Side-chain swaps in a nanobody designed against a KTSC domain-containing protein

The target was a KTSC domain-containing protein from Bacteroidota.

Target sequence: MPSSVVSSYSYDGDTETLRITYVSGMVYDYKKVPLEVYQAMKATTSKGTFLNKYIKGNFEFERVEGSVRHALRPPGGPVRSG

Starting nanobody, numbered sequentially along the chain rather than by an antibody scheme: QVQLQESGGGLVQPGGSLRLSCAASGFTSDILLMSWVRQAPGEGREWVSSIMWSDGNTYYADSVKGRFTIARDNVKNTLYLLMDSLKSDDTAVYYCARLYKKSGTSSWGQGTQVTVSS

In silico complex, binder last:
Amino acid sequence: MPSSVVSSYSYDGDTETLRITYVSGMVYDYKKVPLEVYQAMKATTSKGTFLNKYIKGNFEFERVEGSVRHALRPPGGPVRSG
Amino acid sequence: QVQLQESGGGLVQPGGSLRLSCAASGFTSDILLMSWVRQAPGEGREWVSSIMWSDGNTYYADSVKGRFTIARDNVKNTLYLLMDSLKSDDTAVYYCARLYKKSGTSSWGQGTQVTVSS
């Protein structure tokens, strides 16, 4: 059951880092994400579901400094635009 | 040690079909996904398709969606790529890749040549 909505994403192939921006404004970097995982995520229409199923819990992550600061939940927080 | 071996490539006319196979050996636990990736001469690698190991969900690049089907046979430990309606742009060496959870460690086969030519 997804609990967060992805606003945007980017991928750095040199560092294998997947950056996820949630509609809350929080930004997370998932580390050591192989290109093939990113490509599969790009191909789906349900980015949040993919992230919850295959990325969260499988890859280390960190919150990006300077992201929005409020009573935030970790990746998987509430849906915003829907 | 070779743990992934592709086969089934060849020369085919536009509109034709091929089935690629990837015989897998080695550890089958903790697999995140398996993929097909292709590389045309003088170009970078292009992701083609993946199958997620936990639930069998499949994903395709837009360039092959509707024409290619990724499938697996867990009894034979074999990954397939069924290619229909082949075009000249599909000419490439096709590689099978296996990605393990946690470490992100992957292994790759040696590739099989697909040539689509009239």
């Amino acid at each position: 059951m997804p609990s967060s909505v992805v606003s945007s994403y980017s991928y750095d192939g040199d560092t294998e880092t997947l950056r996820i921006t949630y509609v809350s404004g929080m930004v997370y970097d998932y580390k050591k994400v192989p290109l093939e995982v990113y490509q599969a995520m790009k191909a789906t229409t349900s980015k949040g579901t993919f992230l919850n199923k295959y990325i969260k819990g499988n890859f280390e992550f960190e919150r990006v400094e300077g992201s929005v600061r409020h009573a935030l939940r970790p990746p998987g927080g509430p849906v915003r635009s829907g | 040690q070779v743990q992934l071996q592709e086969s089934g490539g060849g020369l085919v006319q536009p509109g034709g079909s091929l089935r690629l196979s990837c015989a897998a050996s080695g550890f089958t636990s903790d697999i995140l996904l398996m993929s097909w990736v292709r590389q045309a001469p003088g170009e970078g690698r292009e992701w083609v398709s993946s199958i997620m190991w936990s639930d069998g969900n499949t994903y395709y690049a837009d360039s092959v969606k509707g024409r290619f089907t990724i499938a697996r046979d867990n009894v034979k430990n074999t990954l397939y790529l069924l290619m229909d309606s082949l075009k000249s742009d599909d000419t490439a060496v096709y590689y099978c890749a296996r990605l393990y959870k946690k470490s992100g460690t992957s292994s790759w086969g040696q590739g099989t040549q697909v040539t689509v030519s009239s």

All structures and effects on binding described here were predicted by computation, and none was measured in a laboratory.

The first variant carried N57V in CDR2 and scored below the starting design, which remained the incumbent. The binder's Asn57 had formed a hydrogen bond with target Tyr54. The variant could not be placed reliably on the target, but valine has no polar side-chain group, so loss of that bond was a plausible cause.

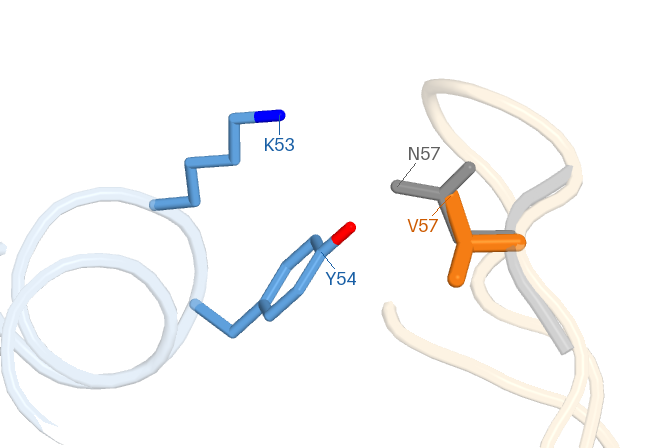
N57V beside target Lys53 and Tyr54, with the old side chain in gray, the new one in orange and target residues in blue. The close-ups each come from a single predicted structure, whose polar contacts are dashed; only those that persist from model to model count as bonds in the text.

The CDR1 swaps L32Y and L33F together left predicted binding about the same. The binder's Leu32 had rested against target Phe59; tyrosine kept that contact, reached Asn58 and hydrogen-bonded to the backbone of Tyr54. Phenylalanine at 33 touched target Glu36 and Ala40 as well as Val37, the partner of the original leucine. The aromatic pair thus fitted, but its wider contacts brought no net benefit, and it was not kept.

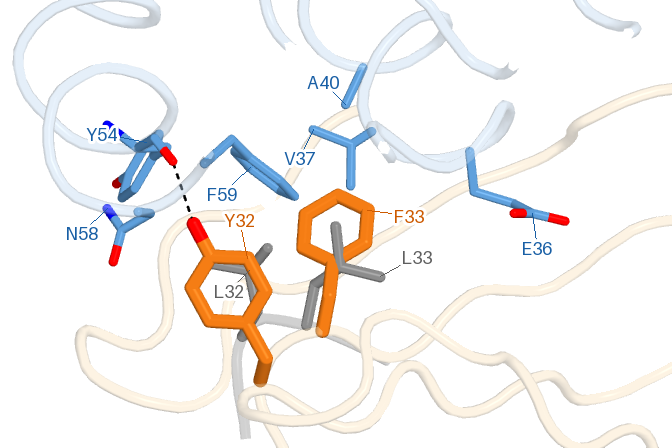
L32Y and L33F with target Glu36, Val37, Ala40, Tyr54, Asn58 and Phe59.

Pairing K101A with S106I in CDR3 was predicted to destabilize the complex. In the incumbent, Lys101 only grazed target Asn58, and Ser106 had no consistent partner. These sparse contacts did not explain the decline, and the variant gave no dependable structure to inspect.

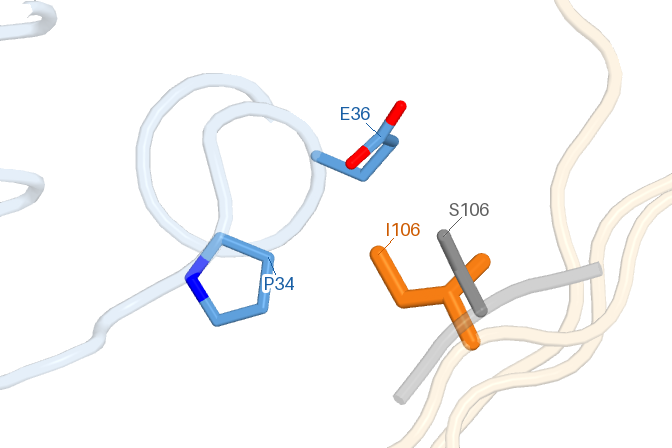
S106I near target Pro34 and Glu36.

With D55T in CDR2, the nanobody was far less likely to bind, by the model. Its Asp55 had made a salt bridge with target Lys53 while hydrogen-bonding to and lying against Tyr54. No trustworthy bound arrangement emerged for the variant. Threonine is neutral and branches close to the backbone, so it probably could not reproduce the interactions of the carboxylate.

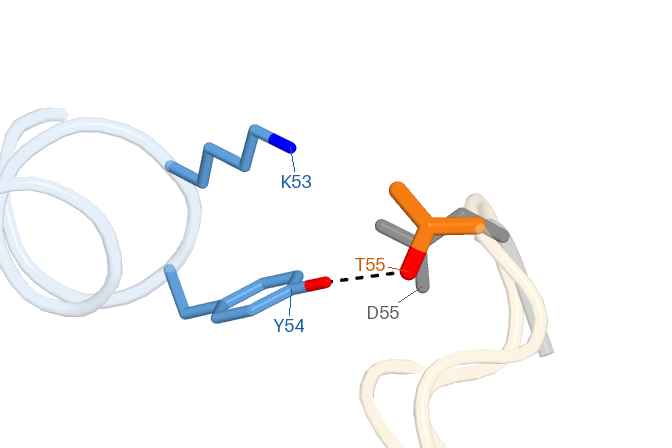
D55T beside target Lys53 and Tyr54.

A variant combining S35Y in CDR1 with D55I scored far below the incumbent. The binder's Ser35 had lain just within reach of target Glu36, and the variant's own contacts were uncertain. Isoleucine could offer none of Asp55's polar bonds to target Lys53 and Tyr54, and tyrosine may have been too bulky at 35, but the two effects could not be separated.

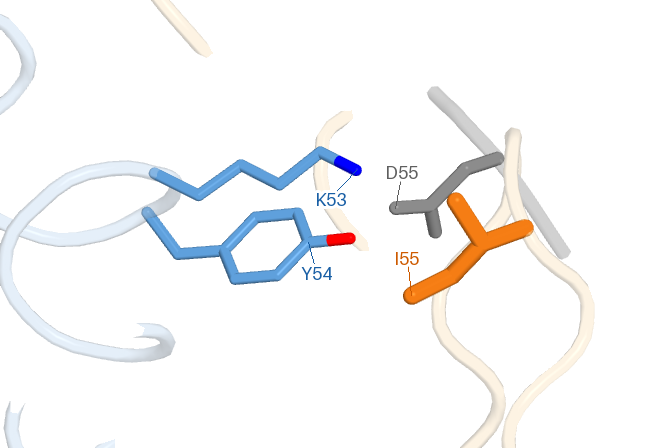
D55I with target Lys53 and Tyr54.

Y59M in CDR2 and K101N in CDR3, made together, scored level with the incumbent. The binder's Tyr59 had covered target Ala40, Thr44 and Phe50; methionine retained Ala40 and Phe50 and exchanged Thr44 for Ala43. Asn101 sat more fully against target Asn58 than lysine had. A flexible hydrophobic chain therefore appeared acceptable at 59, at least in this pairing, though neither swap was carried forward.

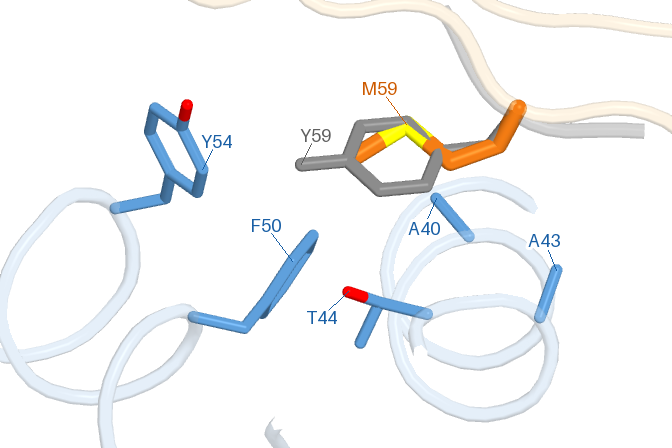
Y59M among target Ala40, Ala43, Thr44, Phe50 and Tyr54.

The single CDR1 swap L33M was predicted to stabilize the complex greatly, and this variant became the incumbent. Leucine had touched only Val37 on the target helix, whereas methionine lay against both Glu36 and Val37. Its longer, unbranched chain probably followed the helix surface more closely. Elsewhere, the binder's Leu32 gained contact with target Asn58, while its Met52 lost contact with target Phe50. Reach alone seemed an incomplete explanation, since phenylalanine had also reached Glu36 in the earlier pair without a net gain.

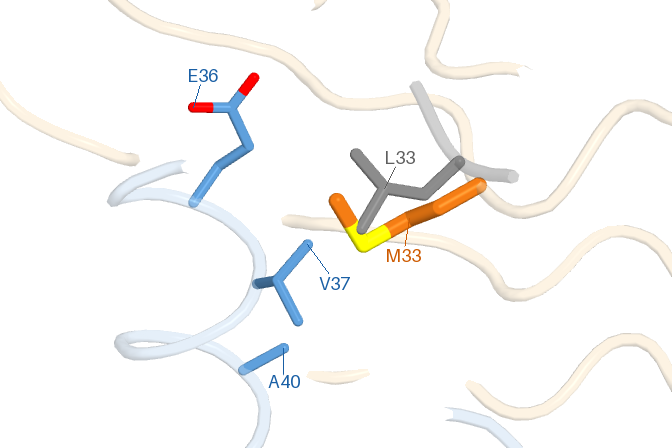
L33M against target Glu36, Val37 and Ala40.

On the Met33 background, S50R in CDR2 made binding far less likely in the model. The small Ser50 had only brushed target Glu36 and Ala40. Although arginine might in principle pair with the glutamate, no reliable complex was obtained, which suggested too little room for so long a side chain.

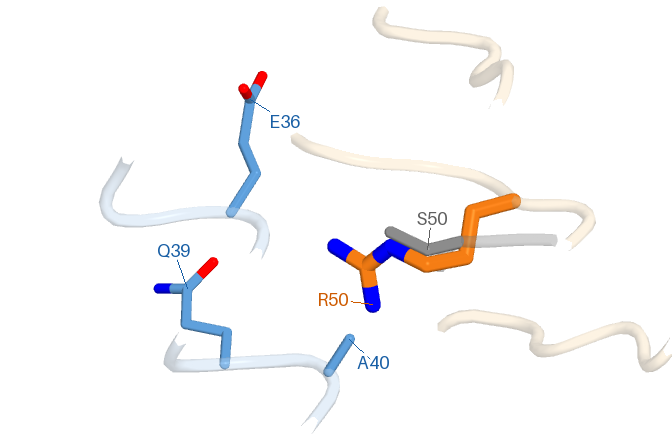
S50R near target Glu36, Gln39 and Ala40.

The D55Y variant scored far below the incumbent. The new tyrosine still lay against target Lys53 and Tyr54, but the aspartate's salt bridge and hydrogen bond were both gone. Taken with the threonine result, this implied that the site needed a compact, charged hydrogen-bond acceptor, for which surface contact was a poor substitute.

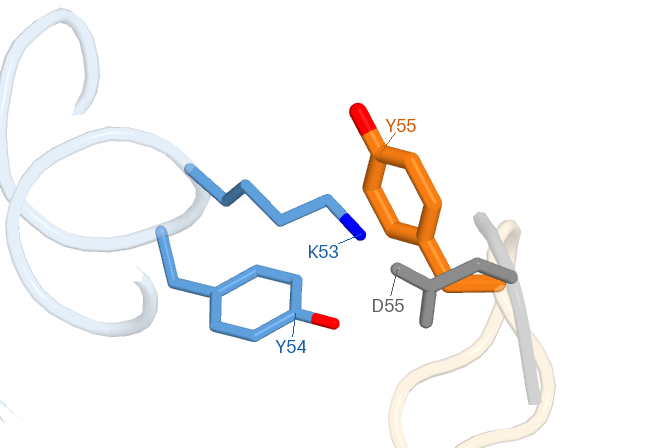
D55Y alongside target Lys53 and Tyr54.

Together, S50Y and Y59F were predicted to destabilize the complex severely. The first put a large ring where serine had scarcely met target Glu36 and Ala40, and the second removed the hydroxyl from the ring covering target Ala40, Thr44 and Phe50. Crowding at 50 would agree with the arginine result, but the binding geometry was unresolved and either swap could have contributed.

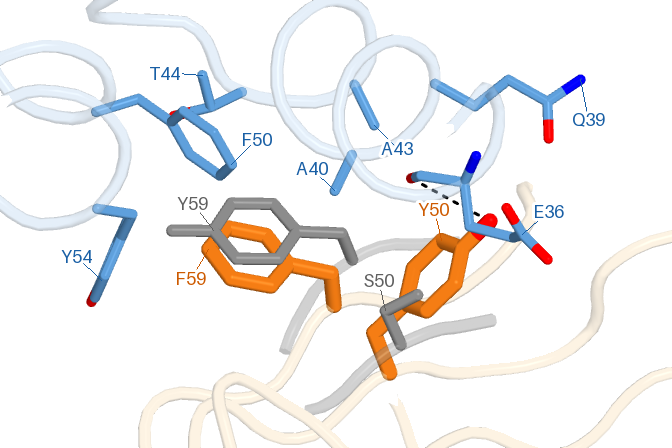
S50Y and Y59F with target Glu36, Gln39, Ala40, Ala43, Thr44, Phe50 and Tyr54.

The CDR3 pair L99Q and G104S scored above the incumbent and was carried forward alongside Met33. Leu99 had contacted only target Pro34, while glutamine extended across Pro34, Glu36 and Val37. Gly104 had hovered near target Glu16, Lys32 and Pro34; serine settled against Glu16 and Lys32, with a hydrogen bond to the former and a backbone-to-backbone bond to the latter.

Nearby, the binder's Lys101 came to rest on target Asn58, and its Lys102 formed a main-chain hydrogen bond with the same residue. In exchange, Leu32 lost target Asn58 and Asp55 lost its salt bridge to target Lys53. Closer seating of CDR3 presumably outweighed these losses, although this variant alone could not apportion the gain between the swaps.

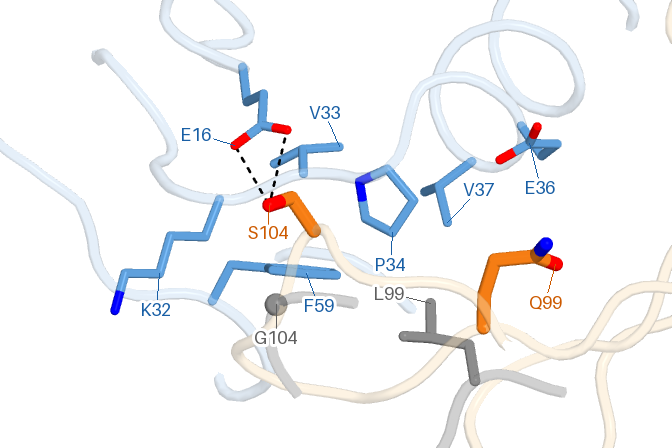
L99Q and G104S with target Glu16, Lys32, Val33, Pro34, Glu36, Val37 and Phe59.

Adding Y59F and Q99R left the nanobody far less likely to bind, by the model. Phenylalanine kept all of Tyr59's partners and added target Tyr54. Arg99 retained target Pro34 but left Glu36 and Val37 for Phe59 and a hydrogen bond to the Lys32 backbone. The binder's Lys101 and Lys102 lost their hold on target Asn58, and Ser104 lost its hydrogen bond to target Glu16. This pattern suggested that arginine had unseated CDR3, but a cost from the missing hydroxyl at 59 could not be excluded.

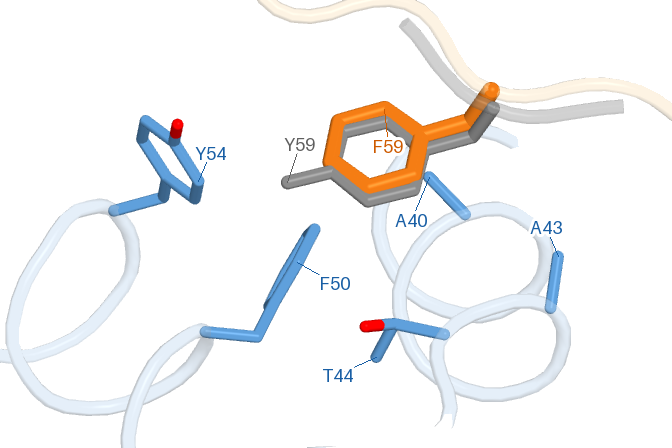
Y59F among target Ala40, Ala43, Thr44, Phe50 and Tyr54.

A large predicted destabilization followed S35N. Asparagine pressed against target Glu36, which serine had only skimmed. Meanwhile the binder's Gln99, Lys101 and Ser104 lost their packing against target Glu36, Asn58 and Glu16, respectively. Even a modest increase in size at 35 thus appeared to displace CDR3.

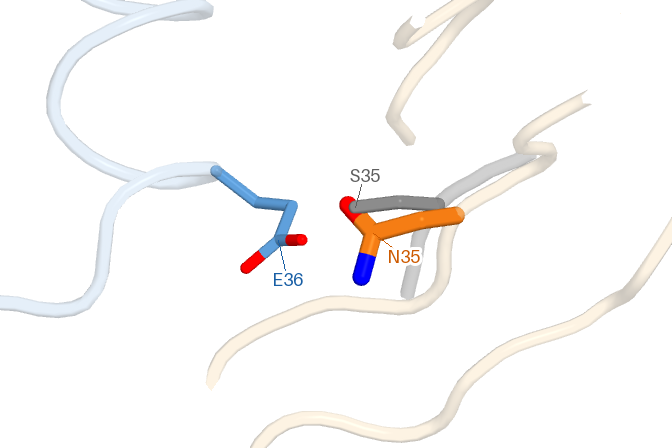
S35N next to target Glu36.

The reversion S104G made no appreciable difference to predicted binding, and the incumbent kept its serine. Glycine gave up the hydrogen bond to target Glu16 and the packing against Glu16 and Lys32, but preserved the backbone bond to Lys32. The serine side chain was therefore apparently dispensable, which pointed to Gln99 as the main source of the earlier paired gain.

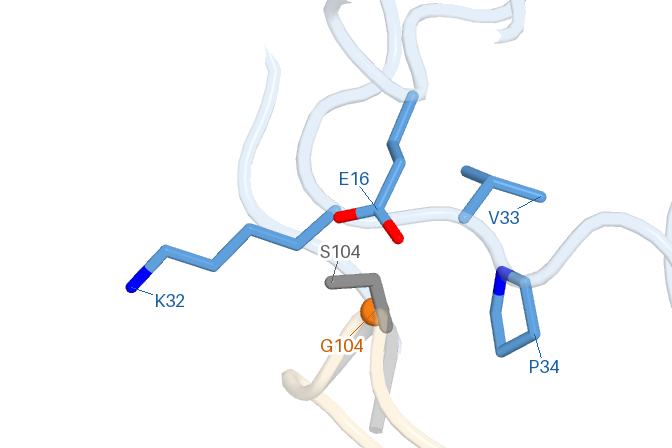
S104G near target Glu16, Lys32, Val33 and Pro34.

L32P with M33H scored far below the incumbent. Leu32 and Met33 had supplied nonpolar contact with the target, the former to Phe59 and the latter to Glu36 and Val37, and the model found no convincing placement for the variant. Proline may have distorted CDR1, and the rigid, more polar histidine may have fitted the helix poorly; neither was tested alone.

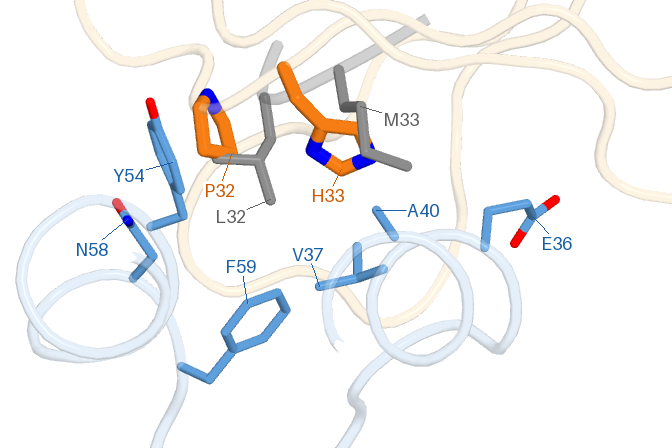
L32P and M33H with target Glu36, Val37, Ala40, Tyr54, Asn58 and Phe59.

Restoring the original leucine through M33L was predicted to destabilize the complex. Position 33 again touched target Val37 without Glu36. The binder's Gln99 lost target Val37 and its Trp108 lost target Glu36, although Ser35 gained a contact and Gln99 a hydrogen bond with that glutamate. These additions evidently did not compensate, supporting the value of methionine in a second background.

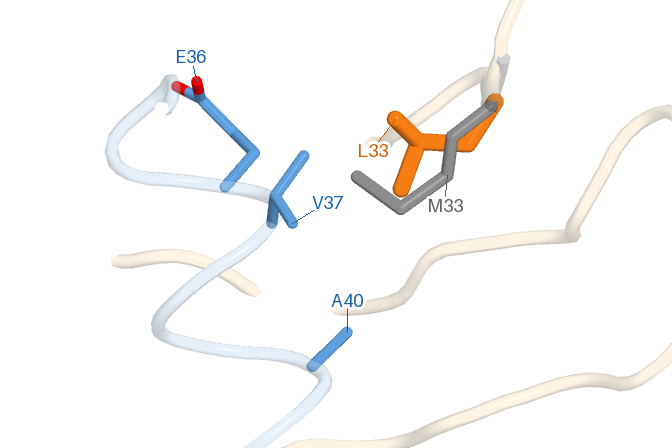
M33L against target Glu36, Val37 and Ala40.

The S50I variant was much less likely to bind, according to the model. Isoleucine made firmer contact with target Ala40 than serine had, and the salt bridge from Asp55 to target Lys53 returned. However, the binder's Tyr59 lost target Ala40, and both Trp47 and Gln99 lost target Glu36. A larger residue at 50 seemed to obstruct its neighbours, consistent with the arginine and tyrosine variants.

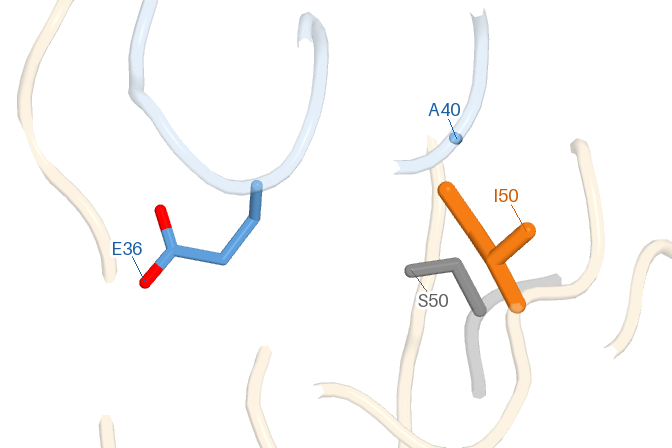
S50I beside target Glu36 and Ala40.

The best design overall carried L33M, L99Q and G104S. It scored far above the starting nanobody, and its interface was modelled with confidence.

Final sequence: QVQLQESGGGLVQPGGSLRLSCAASGFTSDILMMSWVRQAPGEGREWVSSIMWSDGNTYYADSVKGRFTIARDNVKNTLYLLMDSLKSDDTAVYYCARQYKKSSTSSWGQGTQVTVSS

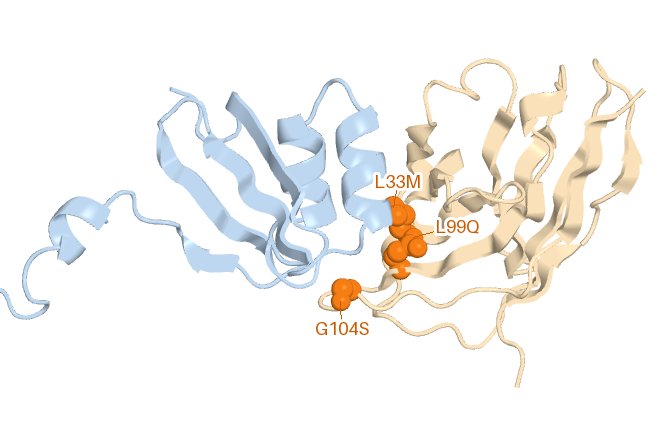
The final complex, with the target in pale blue, the binder in pale orange and the side chains from L33M, L99Q and G104S as orange spheres.

For this target, the predictions favored long, unbranched, uncharged side chains near the start of the helix bearing Glu36 and Val37: methionine at binder position 33 and, on less direct evidence, glutamine at 99. Around them, framework Trp47 and Trp108 lay against the same helix, Ser106 hydrogen-bonded to target Glu36, and Leu32 covered target Phe59. Position 59 suited a sizeable side chain over target Ala40 and Phe50, with tyrosine retained and methionine tolerated in one pair. At target Tyr54, the model preferred the polar partners Asp55 and Asn57, with Met52 packed alongside. CDR3 added backbone hydrogen bonds to target Lys32 and Asn58, and either serine or glycine served at 104.

The predictions disfavored enlarging the binder's Ser35 or Ser50, replacing Asp55, and putting valine at 57. Arginine at 99, phenylalanine at 59, proline at 32, histidine at 33, alanine at 101 and isoleucine at 106 occurred only in poorly scoring pairs, so they warranted caution without individual blame. A new contact was of little predicted value when the side chain making it cost its neighbours theirs.